The binder covers a loop-rich surface of N-acetylmuramoyl-L-alanine amidase from Ornithobacterium rhinotracheale, where histidines and acidic side chains lie alongside a run of valines and other hydrophobic residues. It is a nanobody of 121 residues, numbered sequentially along the chain rather than by an antibody scheme. Every structure and binding outcome here comes from computational prediction, not from measurement.

Target sequence: MKKVLNVLGIALLLLGMSFSQYDKKIVVIDAGHGGNDHGVVVDSNAEKAISLAIAKKVQNLFKDSEVEIVLLRDEDKFVPLTDRVAKIQKLNPDYVISLHMDSAKDTNRNGSTIYTSKKGKKHEASQALAQKFKNTDYFKDAQLGNANFILLRQVDCPSVIVELGFLTNEADRANLSSENGQAAIAEAIASVIKS

Starting binder sequence: QVQLQESGGGLVQAGGSLRLSCAASRSLDDFHNMNWYRQPPGMQRELVATIALADLISYADSVKGRFTISRDRARNTVYLQMNSLKPEDTGVYYCNAWRRDPDEYASLNYWGQGTQVTVSS

Predicted complex (target, then binder):
């Protein structure tokens, strides 16, 4: 009885240790653009700077967590799309969230879009991830889109590109460029990651 | 294929003016931003001015009130009017057109060859 209990107790401990290592969650946040690739620029607001600020806020919300947030860049530097894909593939994360902003000639265009790709290897999981965004107050009115962008079709993990809003729209730009707006977006992304 | 050709650089005395031009080989409306960058001697390239869709404009703090970006859609040309020039405005000025590739969601950056601006004291 005692030796059988000790062996079972050790076996359960080893299984628990194995589950803990296996269940570690790694999420990649891809801050779009960087360096001499500014992205959309309106009224001293650059896509590269806003996407990085939000990515860092998300990472900071998890710094003492069992979830590891990996940024493809953590400073103002250019990273080619092929290098972004290569790093994601080497990491093999649980999923990737790529952050971007949009522009249009019609300055009344506003709001978010969340893209997945039907050509992605984890298409169903990517769609489930996109739906988690729509379950947040911030992204509840976001459009869901399908597009075969390089990042979405070439990574083996679930992946989304999030258009956070239109920098050409005055209200979206005010929100995206403000500390409170960026914090609200980061909290919404964090709630997706926790769910 | 996109080609950008800058002109109008040169040597000017402090307090003087120059007008840079950037002629594009296609419609300016094909791009999300038309930009002017500069590279001061021994420094990294920096964004100076942007004209985006709907003529939304941005300037670096160091040039606000002195520089004006504009475009002539009929001539496919973007301008940078530089007034009250200072020695620290010296550098190579680059025209840049930026667009997002709708099929790949990639940045497409097109650069001119650059034009030298030298401001003497």
């Amino acid at each position: 009885m005692k030796k059988v209990l000790n062996v079972l107790g050790i076996a359960l401990l080893l299984l628990g240790m194995s589950f803990s290592q296996y269940d570690k969650k790694i999420v990649v946040i891809d801050a779009g653009h960087g360096g001499n690739d500014h992205g959309v620029v309106v009224d001293s607001n650059a896509e590269k700077a806003i996407s990085l600020a939000i990515a860092k806020k998300v990472q900071n919300l998890f710094k003492d967590s069992e979830v590891e947030i990996v940024l493809l860049r953590d400073e103002d530097k250019f990273v080619p799309l092929t290098d972004r894909v290569a790093k994601i593939q080497k990491l093999n994360p649980d999923y990737v969230i790529s952050l971007h902003m949009d522009s249009a000639k019609d300055t009344n265009r506003n709001g978010s879009t969340i893209y997945t790709s039907k050509k992605g290897k984890k298409h169903e999981a990517s769609q489930a991830l996109a739906q988690k965004f729509k379950n947040t107050d911030y992204f509840k009115d976001a459009q869901l889109g399908n597009a075969n962008f390089i990042l979405l079709r070439q990574v083996d993990c679930p992946s989304v590109i999030v258009e956070l809003g239109f920098l050409t729209n005055e209200a979206d730009r005010a929100n995206l460029s403000s500390e409170n707006g960026q914090a609200a977006i980061a909290e919404a992304i964090a709630s997706v990651i926790k769910s | 294929q996109v080609q950008l050709q800058e002109s109008g650089g040169g040597l000017v005395q402090a307090g003087g003016s120059l007008r840079l031009s950037c002629a594009a080989s296609r419609s300016l409306d094909d791009f999300h931003n038309m930009n002017w960058y500069r590279q001061p001697p021994g420094m990294q390239r920096e964004l100076v001015a942007t004209i985006a869709l709907a003529d939304l404009i941005s300037y670096a703090d160091s040039v606000k009130g002195r520089f004006t970006i504009s475009r002539d859609r009929a001539r496919n040309t973007v301008y940078l009017q530089m007034n009250s020039l200072k020695p620290e405005d010296t550098g190579v000025y680059y025209c840049n057109a930026w667009r997002r590739d709708p099929d790949e969601y990639a940045s497409l950056n097109y650069w001119g060859q650059g034009t030298q601006v030298t401001v003497s004291s």

At the start, the binder's CDR3 reaches target His33, Asp37, His100 and Glu163, while CDR2 runs along target Val41 to Ser44. CDR1 and the framework add further contacts. Each trial makes substitutions in the incumbent, the best design so far.

What does D29T/L56V/E104D do? It is predicted to weaken binding greatly. In CDR1, Thr29 lacks the charge that paired Asp29 with target Lys105, and in CDR2 the shorter Val56 keeps target Val42 but loses Thr168. Asp104 in CDR3 still engages target Ile150 and Arg153. Binder Tyr37 and Ile57 also lose hydrogen bonds, and no one substitution can be blamed.

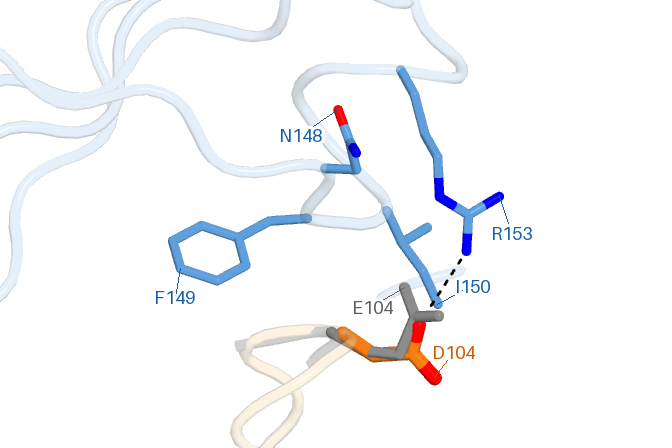
E104D beside target Asn148, Phe149, Ile150 and Arg153, with the old side chain gray, the new one orange and the target's residues blue. Throughout, dashed lines are the polar contacts of just the one model drawn; a bond that most other predictions lack is treated as absent in the text.

How does I57V/S58H/S107I fare? This set is predicted to weaken binding sharply. In CDR2, Val57 and His58 lose their predecessors' hydrogen bonds to the backbone of target Asp43 and Ser44, although the histidine rests against Val41 and Ser44. In CDR3, Ser107 bonded to target His33 and Asp37, whereas isoleucine, with no hydroxyl, only leans on His33.

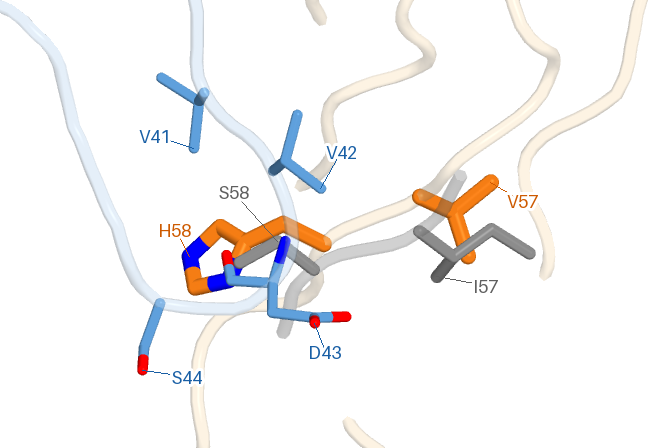
S58H and I57V beside target Val41, Val42, Asp43 and Ser44.

What follows from H32R/Y59S/R100Y? Much weaker binding is predicted. Binder Arg100 formed salt bridges with target Glu47 and Asp102 and hydrogen bonds with His33 and Met101; tyrosine trades these for contact with target Phe149. Arg32 in CDR1 makes its own bridge to target Asp102, while Ser59 in CDR2 loses the bond to target Ser44. Removing a positive charge from acidic surroundings is one plausible cost.

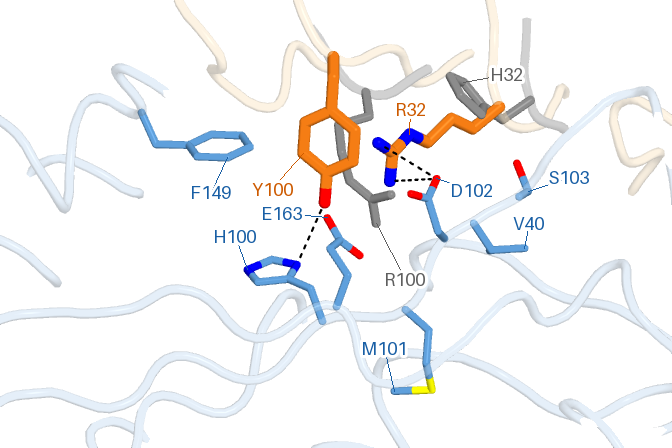
R100Y and H32R among target residues including Val40, Asp102, Ser103 and Phe149.

What about S107L alone? It is predicted to weaken binding severely. Leucine gives up the serine's hydrogen bonds to target His33 and Asp37 and merely grazes Leu81. CDR2 also loses contacts with target Asp43 and Ser44, suggesting that a bulky, nonpolar group here disturbs the wider fit.

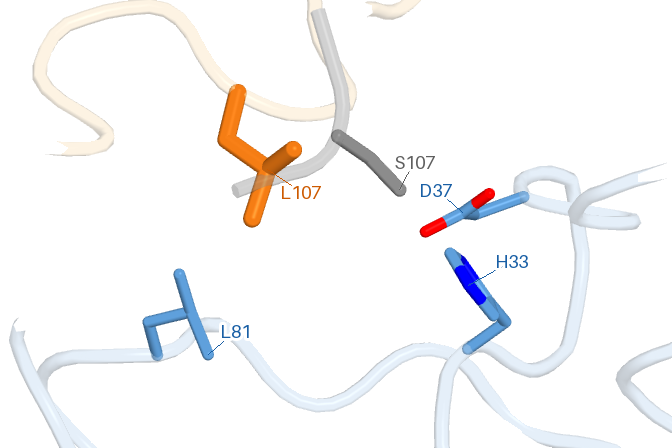
S107L with target His33, Asp37 and Leu81.

How does E104T compare? This substitution is predicted to strengthen binding, and it enters the incumbent. Thr104 still lies against target Ile150 and makes a backbone-to-backbone hydrogen bond with it, but the glutamate's salt bridge to target Arg153 is gone. That bridge appears dispensable, though the contacts do not explain the gain.

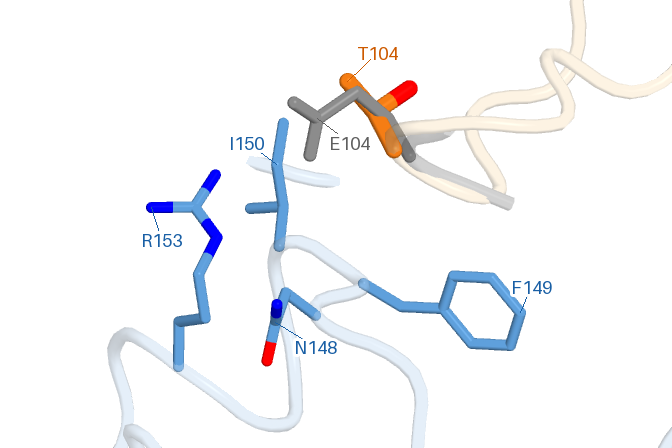
E104T with target Asn148, Phe149, Ile150 and Arg153.

What happens with N33I/Y59F/P102A? Predicted binding weakens greatly. In the incumbent, Asn33 bonds to the backbone of target Gly39, the backbone of Tyr59 bonds to target Ser44, and Pro102 in CDR3 brushes target Phe149. Isoleucine has no side-chain group for hydrogen bonding, but the variant cannot be placed reliably on the target, so its contacts are unknown.

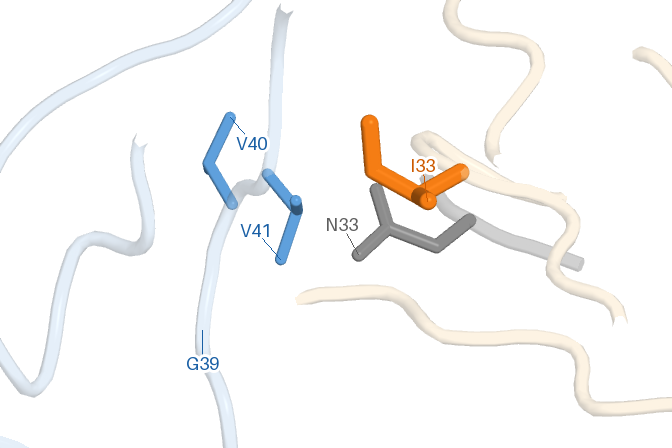
N33I near target Gly39, Val40 and Val41.

What is the effect of A52L/A54S/N109H? Together they are predicted to strengthen binding, and all three are carried forward. In CDR3, His109 rests on and hydrogen-bonds to target Asp37, which asparagine hardly reached. In CDR2, Ser54 settles against target Lys105, while Leu52, like the alanine before it, only skims the target's valines. Binder Ser58 gains target Val41, and binder Leu53 loses target Ser103 and Ala104. The new contacts may explain the gain, but no substitution is tested alone.

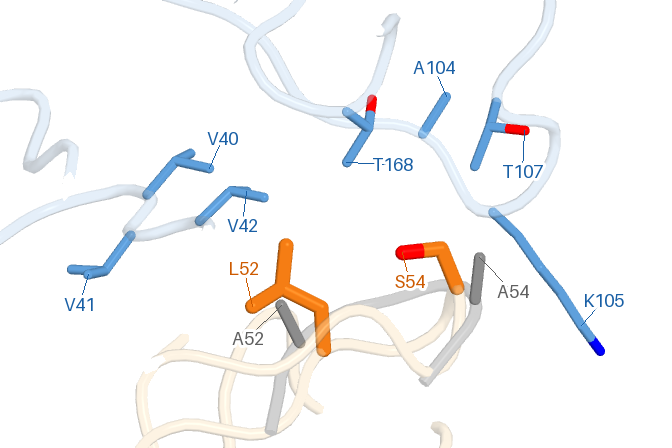
A54S and A52L near target residues including Val41, Val42, Lys105 and Thr168.

Where does L56F/I57T/Y105M lead? The combination is predicted to weaken binding. Phe56 adds contact with target Thr107, but Thr57 loses the backbone pairing with target Asp43. In CDR3, Met105 keeps the tyrosine's contacts with target His100, Phe149 and Ile161 while losing Glu163. Binder Ser58 and Lys64 shed contacts too, so the cost may lie around CDR2.

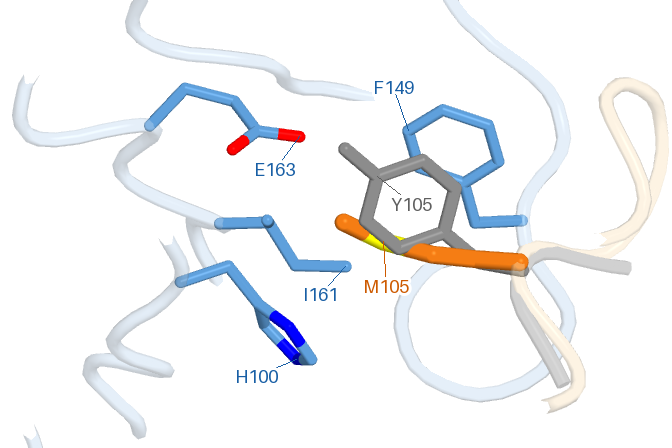
Y105M with target His100, Phe149, Ile161 and Glu163.

What does R100Y do by itself? Weaker binding is predicted. In this incumbent, Arg100 bridges to target Glu47 and Glu163 and bonds to His33 and the Met101 backbone. Tyrosine hydrogen-bonds to target His33 and His100 but cannot form salt bridges, which suggests that this acidic spot prefers a positive charge.

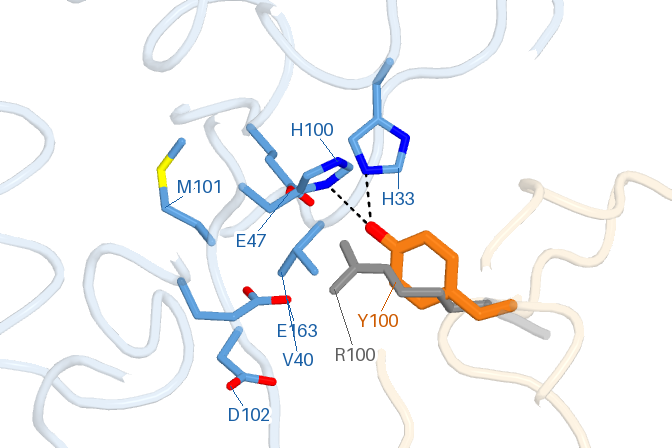
R100Y among target residues including His33, Glu47, His100 and Glu163.

And Y105N? It is predicted to leave binding about the same, and the incumbent stays. Asn105 retains only target Phe149, losing His100, Ile161 and Glu163, and binder Arg100 loses its bond to target His33. The tyrosine's extensive contacts apparently matter less than they seem to.

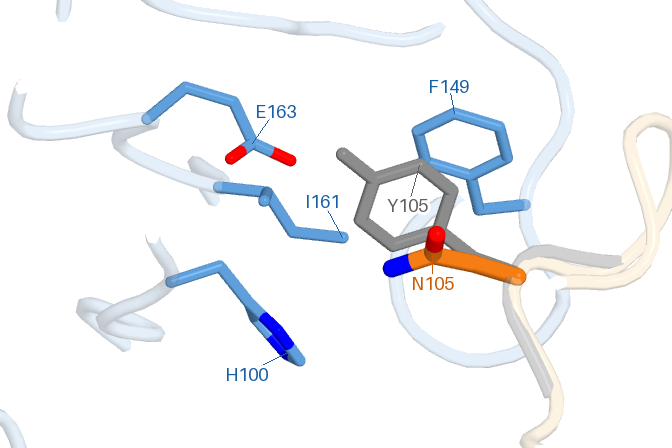
Y105N with target His100, Phe149, Ile161 and Glu163.

How does T50R/L52M/Y59V turn out? These CDR2 substitutions are predicted to weaken binding greatly. Arg50 touches target Val41 as threonine did, and Met52 rests on target Val42, but Val59 loses the bond to target Ser44. Binder Asn33 and Tyr37 lose hydrogen bonds to target Gly39, Asn36 and His38, perhaps because the longer side chains shift the binder against that loop.

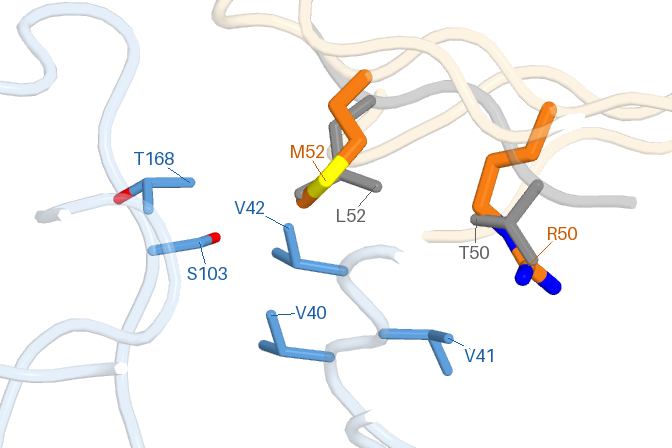
L52M and T50R near target Val40, Val41, Val42, Ser103 and Thr168.

What comes of S107A? Alanine here is predicted to weaken binding. It removes just the serine's hydroxyl, and with it the hydrogen bonds to target His33 and Asp37. Leucine cost more in an earlier incumbent, so both polarity and small size probably count.

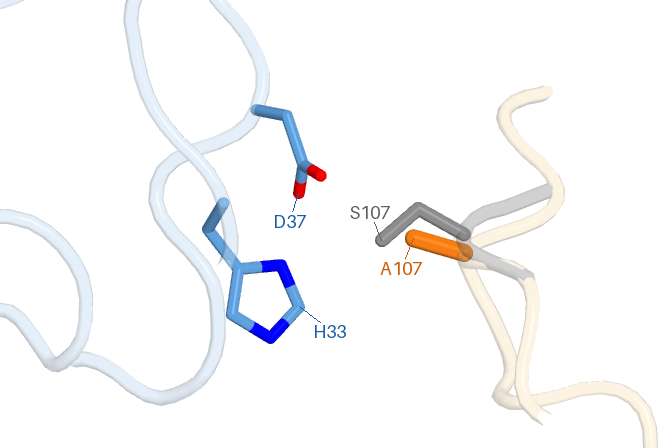
S107A with target His33 and Asp37.

What about L52F/L56F/D103E? A large weakening of binding is predicted. In the incumbent, Leu52 and Leu56 both lie near target Val42 and Thr168, and Asp103 in CDR3 grazes target Asn148 and Phe149. Two aromatic rings might crowd one another, but the variant has no dependable modelled placement to show this.

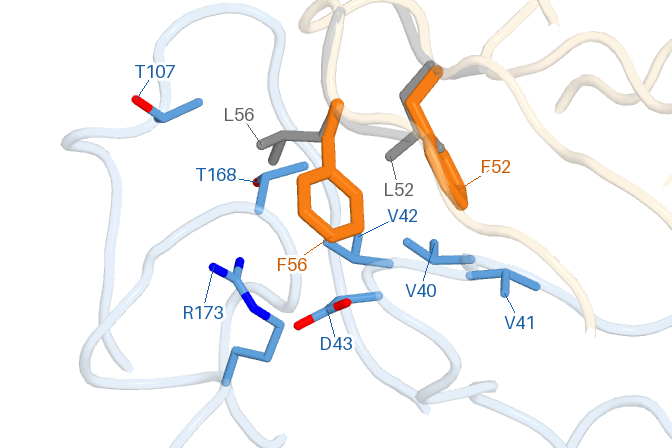
L56F and L52F, laid onto the incumbent's pose, near target residues including Val42, Thr107 and Thr168.

How does N33Q fare? Predicted binding is essentially unchanged, so Asn33 stays. Glutamine preserves the amide and its bond to the backbone of target Gly39, and adds one to Val41, while binder Lys64 loses its bond to target Ser44. Either amide seems to suit this CDR1 position.

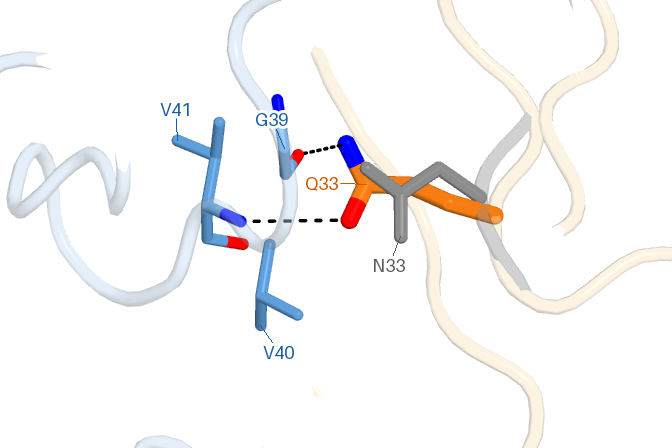
N33Q near target Gly39, Val40 and Val41.

What does S58T/T104P/Y105F do? It is predicted to weaken binding sharply. Pro104 has no backbone NH and loses the bond to target Ile150. Phe105, lacking the hydroxyl that bonded to target Glu163, leaves all the tyrosine's partners. Thr58 bonds to target Asp43 instead of Ser44, which binder Tyr59 and Lys64 also release. With CDR2 and CDR3 both disturbed, the causes cannot be separated.

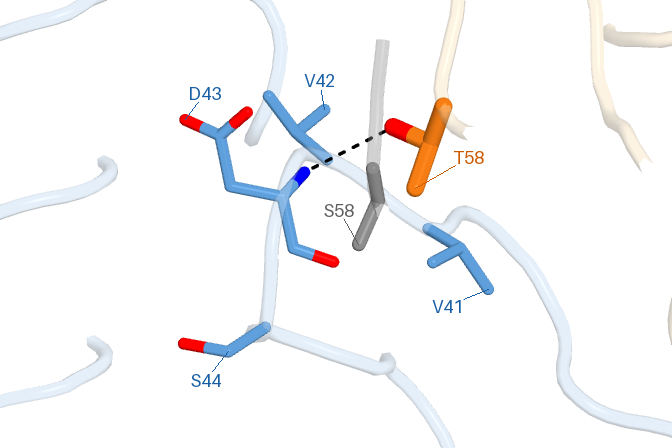
S58T beside target Val41, Val42, Asp43 and Ser44.

What happens with L52N/I57V/T104V? The trio is predicted to weaken binding. Val57 and Val104 keep the backbone bonds to target Asp43 and Ile150. The polar Asn52 skims less of the target's valine run than leucine did, and binder Ser58 loses target Val41, but these modest changes do not clearly explain the result.

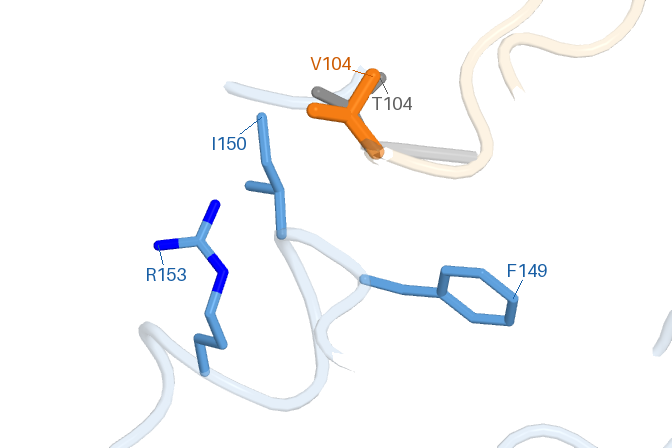
T104V with target Phe149, Ile150 and Arg153.

The best design overall carries A52L/A54S/E104T/N109H and is predicted to bind far more strongly than the start, with a confidently modelled interface.

Final binder sequence: QVQLQESGGGLVQAGGSLRLSCAASRSLDDFHNMNWYRQPPGMQRELVATILLSDLISYADSVKGRFTISRDRARNTVYLQMNSLKPEDTGVYYCNAWRRDPDTYASLHYWGQGTQVTVSS

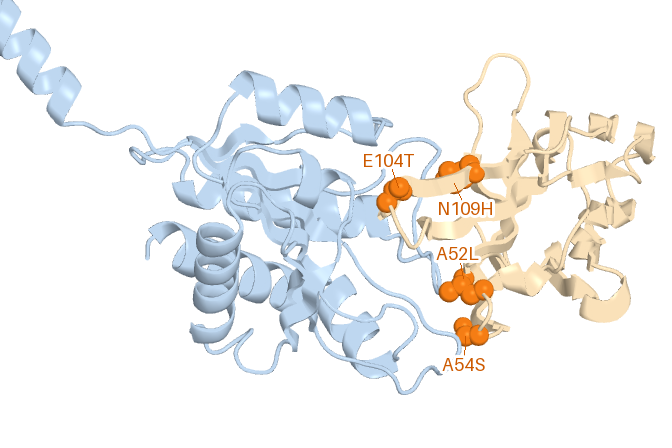
The whole final complex, with the target pale blue, the binder pale orange and the side chains that differ from the start as orange spheres.

Against this target, the predictions favor a CDR3 that meets the histidines and acids with complementary polar groups: a positive Arg100 for target Glu47 and Glu163, and a small, hydroxyl-bearing Ser107 for target His33 and Asp37. At binder position 104 they prefer threonine to glutamate, with its backbone bonded to target Ile150, while position 105 accepts tyrosine or asparagine. Binder Leu52, Ser54 and His109 are favored as a group.

The favored designs also follow the target loop from Asn36 to Ser44, using an amide at binder position 33, the framework's aromatic Tyr37 and hydrophobic Leu47, and the hydrogen bonds of Ile57 to Tyr59. The predictions argue against nonpolar side chains at binder position 107 and against trading Arg100 for tyrosine. Less certainly, since these come only in combinations, they disfavor proline at 104, bulkier residues at 50, 52 and 56, and substitutions that loosen CDR2 from target Asp43 and Ser44.